Designing a minibinder against a bacterial DUF3108 domain-containing protein

The binder covers a stretch of β-strands and adjoining loops on this DUF3108 domain-containing protein, a surface rich in aromatic and aliphatic side chains with scattered polar and charged groups. The 63-residue helical starting design meets it mainly through helices 2 and 3. All structures and binding outcomes here are computed predictions, not measurements.

Target sequence: MRVHHTFRHWLPLGLLLFAFIAPAQAESRAWNFRVFLDDREIGYHHFTLRAQGEERELKSEARFNVELLFFTAYRYTHEATERWRGQCLSELRAQTNDNGRRYQLEAARIGERLVVAKTRGREDLHGCVMTFAYWNPRMLNQGRLLNAQTGEYVNVTVTPGGEEALLVRGNPVMARRYALRGPDLAIDLWYSPSNEWLALESTTEGGRRLRYQIN

Starting binder: MSDSISDEEFEEIIEIAQEMINKGNFDEAAEYLMEHISDEDEIKEIAKLFYSNMFGELVRYFQ

Each design is compared with the baseline, the best design so far. Mutated residues belong to the binder, and the residues they contact belong to the target.

Design 1. E31Q removes a charge from helix 2, where the glutamate only grazes L69. The mutation may leave the binder about as potent as the baseline, and it is not kept. Q31 finds no steady partner, so this position probably contributes little.

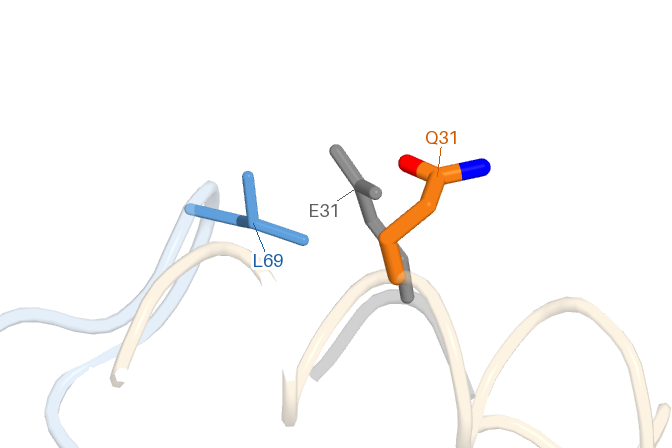
Binder mutation E31Q near target L69, with the old side chain gray, the new one orange and the target blue. The close-ups each come from a single predicted structure, whose polar contacts are dashed; the text follows the consensus of the predictions, so the two can differ.

Design 2. Y51A and E57K both alter helix 3, where Y51 lies against V66, L68, A73 and Y74, and E57 sits near the like-charged D184. In the model, the pair makes the binder no more or less sticky, and the baseline stands. A51 retains only A73 and Y74, while K57 rests against D184. Either the ring is dispensable or relief of the repulsion offsets its loss.

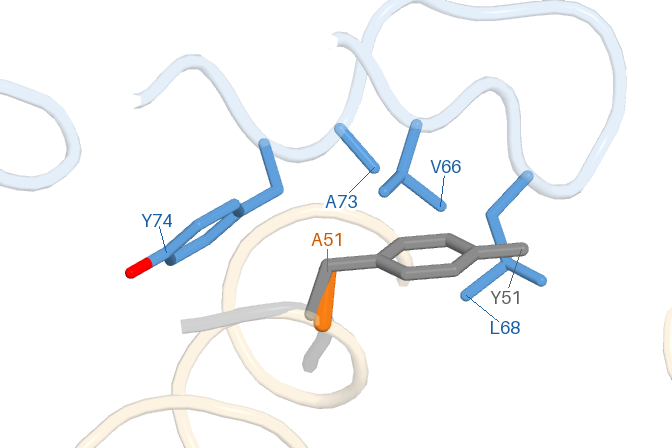
Y51A with target V66, L68, A73 and Y74.

Design 3. K44Y, F55S and F62V change three sites along helix 3. K44 touches F71; F55 contacts L37, I42, V66, Y74 and L210; and F62 sits among F64, I187, L200, S202, L210 and Y212. Introducing the three sharply decreases predicted affinity, and they are dropped. The binder can no longer be placed reliably on the target. Removing two well-packed rings at once is a plausible cause, but no single mutation can be blamed.

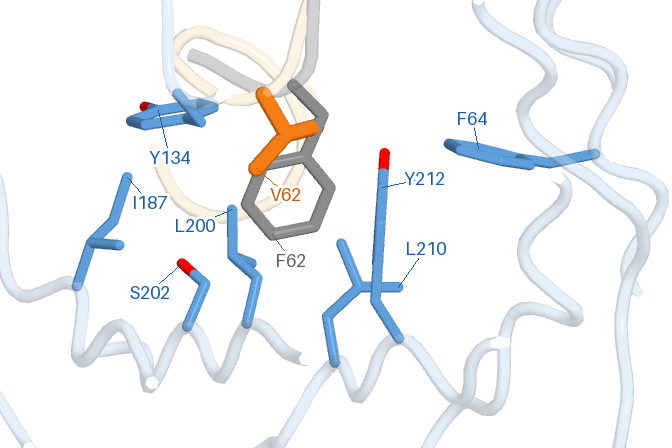
F62V with target F64, Y134, I187, L200, S202, L210 and Y212.

Design 4. N22M replaces a helix 1 residue that brushes G206 and R208, and V59L enlarges a helix 3 residue that touches Y76 and hydrogen-bonds through the backbone to Y76 and Q149. Together they are predicted to make the binder more potent, and this becomes the baseline. M22 lies against E205 and G206 and gains a backbone hydrogen bond with R208, while L59 also reaches F64 and Y74. Longer nonpolar side chains probably fill both sites better, though their shares cannot be separated.

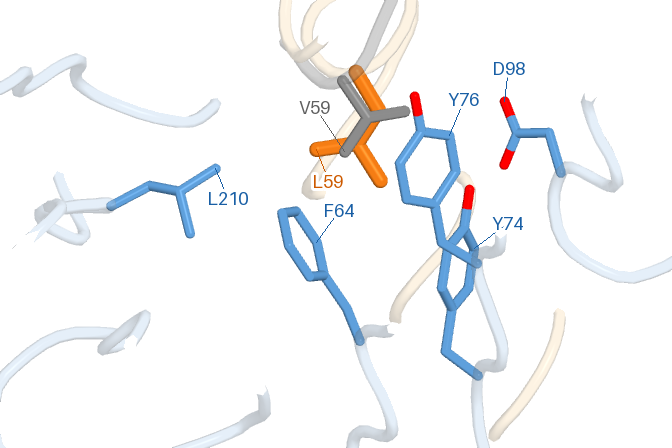
V59L with target F64, Y74, Y76, D98 and L210.

Design 5. L59M is paired with Q63R. L59 nestles against F64, Y74 and Y76, while the terminal Q63 touches H78 and F132 and hydrogen-bonds to N147 and the A148 backbone. The modelled binder is far less sticky, so neither is kept. M59 trades Y74 for L210, R63 hydrogen-bonds to Y76 and Q149 instead, and binder F62 loses target F64. The two changes may together unsettle the end of the helix.

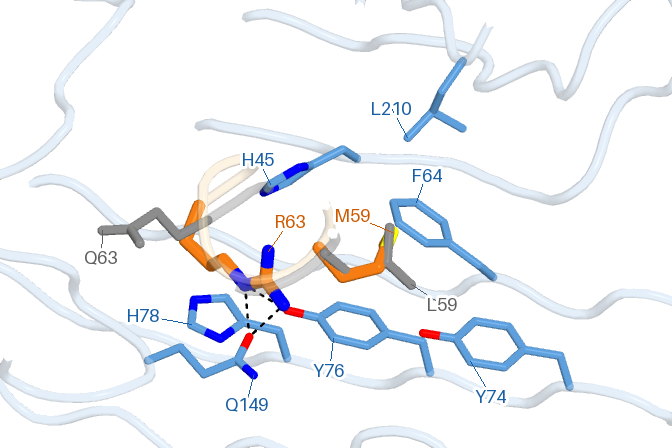
Q63R and L59M with target H45, F64, Y74, Y76, H78, Q149 and L210.

Design 6. K48R, Y61R and Q63R add three arginines. K48 touches A73, Y61 contacts F132 and L185 with a backbone hydrogen bond to Y134, and Q63 sits by N147 and A148. Introducing them lowers predicted affinity, and the baseline stays. R48 keeps A73 and adds a backbone hydrogen bond to N99, but R61 holds only L185 and R63 has no stable partner. The tail seems to give up contacts without replacing them.

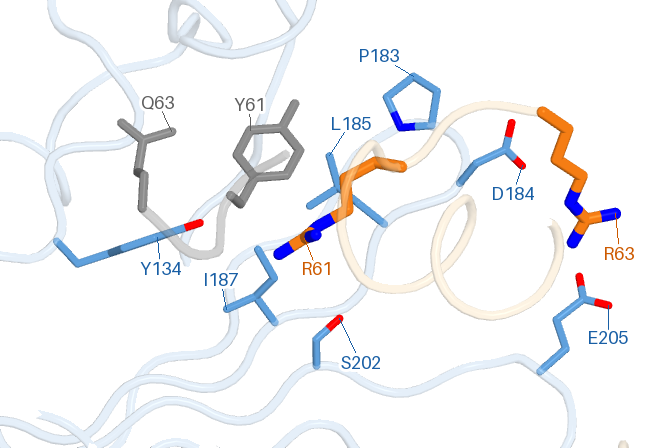
Y61R and Q63R, with the old binder laid onto the new pose, beside target Y134, P183, D184, L185, I187, S202 and E205.

Design 7. G24Q, A30I and Q63Y replace a loop glycine barely reaching D38 and R208, a helix 2 alanine against L68 and L69, and the glutamine bonded to N147 and A148. The set may render the binder less potent than the baseline, and it is discarded. Q24 meets D38, I30 touches L68, F70 and F71, and Y63 moves to F47, S60 and F132. The new packing may not repay the lost terminal hydrogen bonds, or binder M22's separation from target E205 and G206.

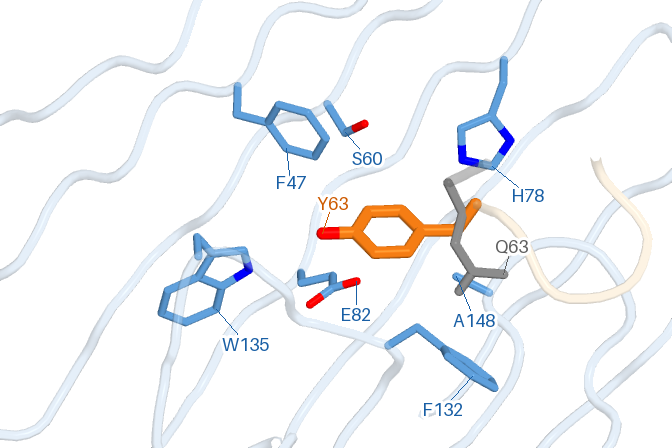
Q63Y with target F47, S60, H78, E82, F132, W135 and A148.

Design 8. K44R swaps basic residues where helix 3 leans on F71. The binder is predicted to be about as sticky as before, so lysine stays. R44 makes the same contact, presumably because either long side chain can lie against the ring.

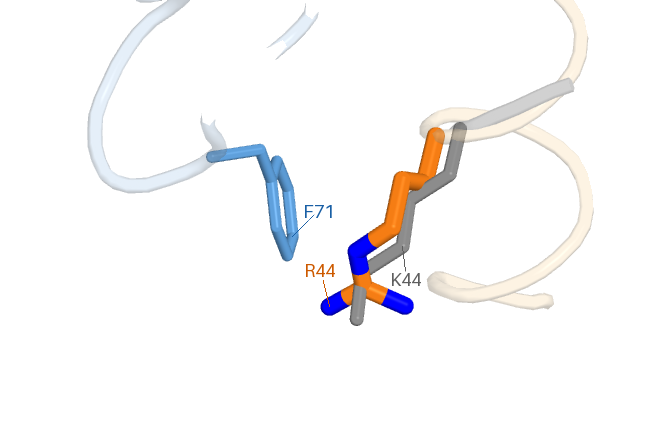
K44R with target F71.

Design 9. Y51M replaces the tyrosine that now contacts V66, A73 and Y74. Introducing it increases predicted affinity, giving a new baseline. M51 keeps all three partners and adds L68, while in helix 2, F26 gains target V66 and L68 and D27 gains target L69. A flexible nonpolar chain may let both helices settle better than the rigid ring does, consistent with the ring's tolerated loss in design 2.

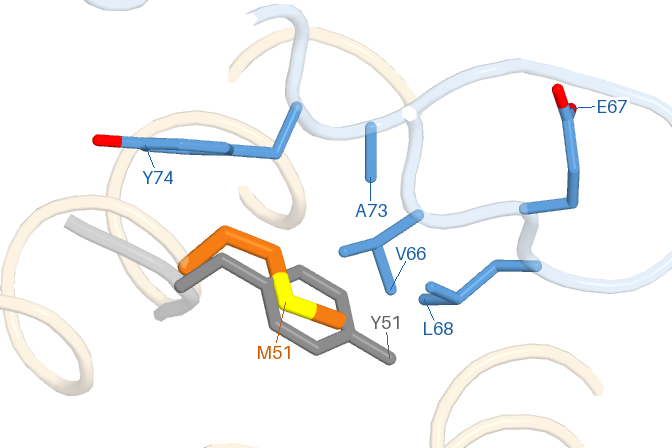
Y51M with target V66, E67, L68, A73 and Y74.

Design 10. F26Y and D27E in helix 2 accompany Q63R. F26 contacts L37, R40, V66 and L68; D27 forms a salt bridge with R40 and a hydrogen bond to the L69 backbone; and Q63 bonds to N147 and A148. Predicted potency is about equal, and the baseline is unchanged. Y26 retains L37 and L68, E27 preserves the salt bridge, and R63 makes only glancing contacts. Q63's bonds thus seem dispensable here, so their loss alone may not explain designs 5 to 7.

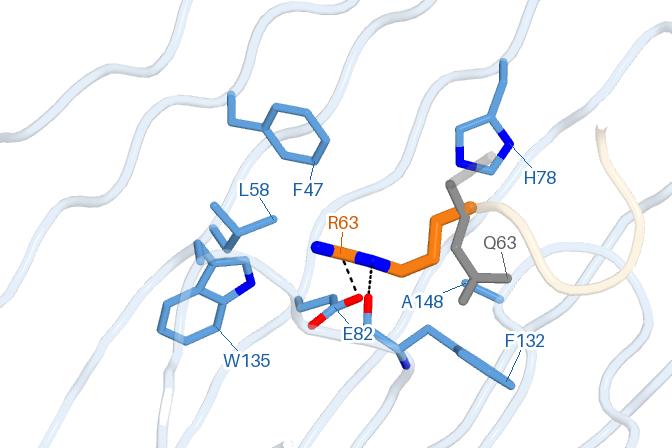
Q63R with target F47, L58, H78, E82, F132, W135 and A148.

Design 11. A30V, Y61R and F62S are made together. A30 touches L68 and L69, Y61 engages F132, Y134 and L185, and F62 packs against F64, L200, S202, L210 and Y212. The modelled binder becomes stickier, and all three are carried forward. V30 adds F71, R61 hydrogen-bonds with N147 and the D184 backbone, and S62 takes over the F132 and Y134 contacts once made by Y61. The tail appears to reseat, which could explain why Y61R fares differently than in design 6, though no mutation earns the credit alone.

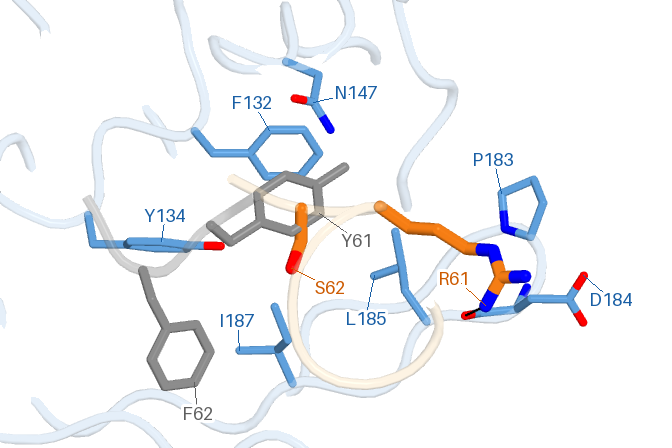
F62S and Y61R, with the old binder laid onto the new pose, beside target F132, Y134, N147, P183, D184, L185 and I187.

Design 12. M54Q substitutes an amide for the helix 3 methionine lying against L37 and R208. Introducing it greatly decreases predicted affinity, and methionine stays. Q54 touches only T204, and the neighboring binder F55 loses target I42 and V66. The two side chains are similar in size, so polarity is the likely problem beside this hydrophobic patch.

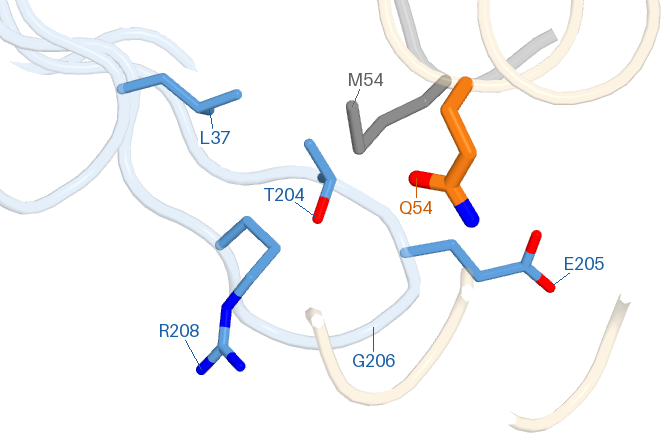
M54Q with target L37, T204, E205, G206 and R208.

Design 13. D27E lengthens the acid paired with R40, and L59I changes the branching of the residue against F64, Y76 and L210. The pair may leave the binder about equally potent, and it is not adopted. E27 keeps the salt bridge, and I59 holds Y76 and L210 but not F64. Preserving each side chain's chemical character appears to be enough.

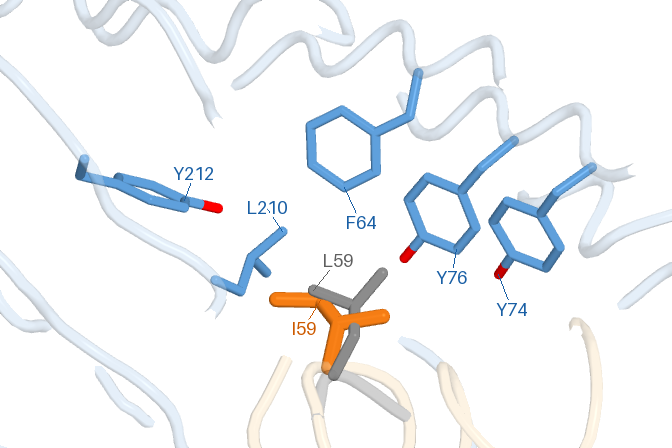
L59I with target F64, Y74, Y76, L210 and Y212.

Design 14. K48V shortens and neutralizes a residue that touches A73 and has a backbone hydrogen bond to N99. In the model, the binder is no more or less sticky, and the baseline stands. V48 preserves both interactions, suggesting that neither needs lysine's charge or reach.

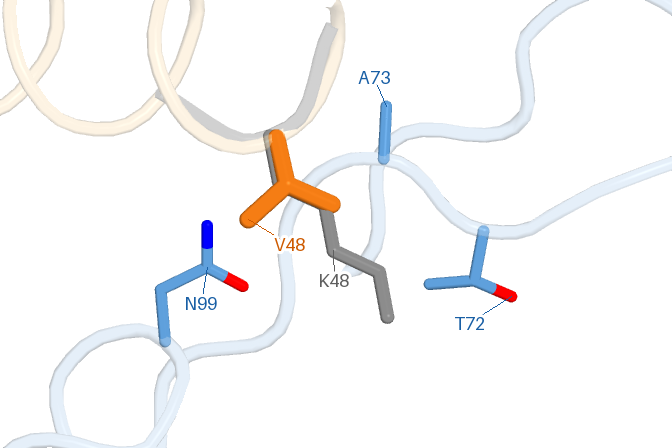
K48V with target T72, A73 and N99.

Design 15. F26L removes the ring contacting L37, L68 and R208, while L59R puts a charge on the residue against F64, Y76 and L210. Introducing both lowers predicted affinity, so they are dropped. L26 reaches only L68. R59 gains a salt bridge with D98 and a hydrogen bond to Y74 but leaves F64 and L210, and binder S62 loses target F132 and Y134. The new polar bonds apparently cannot make up for the lost packing.

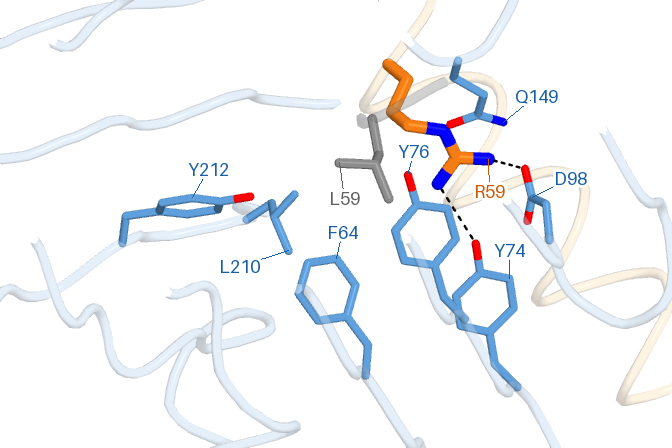
L59R with target F64, Y74, Y76, D98, Q149, L210 and Y212.

The best overall is design 11, which carries N22M, A30V, Y51M, V59L, Y61R and F62S. It has a confidently modelled interface and is predicted to bind far better than the starting design.

Final binder: MSDSISDEEFEEIIEIAQEMIMKGNFDEAVEYLMEHISDEDEIKEIAKLFMSNMFGELLRRSQ

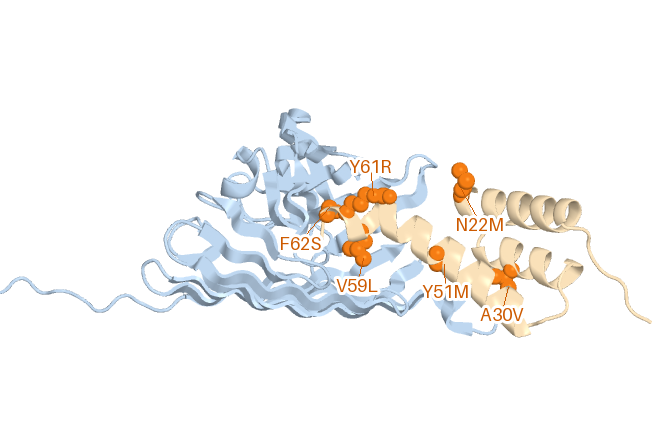
The final complex, with the target pale blue, the binder pale orange and side chains that differ from the start as orange spheres.

For this target, the predictions favor a nonpolar face on helix 3. The clearest preferences are methionine at binder position 51, against target A73 and Y74, and at 54, against target L37 and R208. With less direct evidence, they favor F55 over target L37, I42, V66 and Y74, and leucine or isoleucine at 59 by target Y76 and L210.

On helix 2, they favor an aromatic residue at 26, an acid at 27 for target R40, and valine at 30 against target L68, L69 and F71. Binder M22 and the polar R61 and S62 are supported only in the combinations tried, while positions 31, 44 and 48 tolerate their individual substitutions. The predictions argue against a polar amide at 54, against shrinking F55 and F62 together, and against trading hydrophobic packing at 26 and 59 for a salt bridge.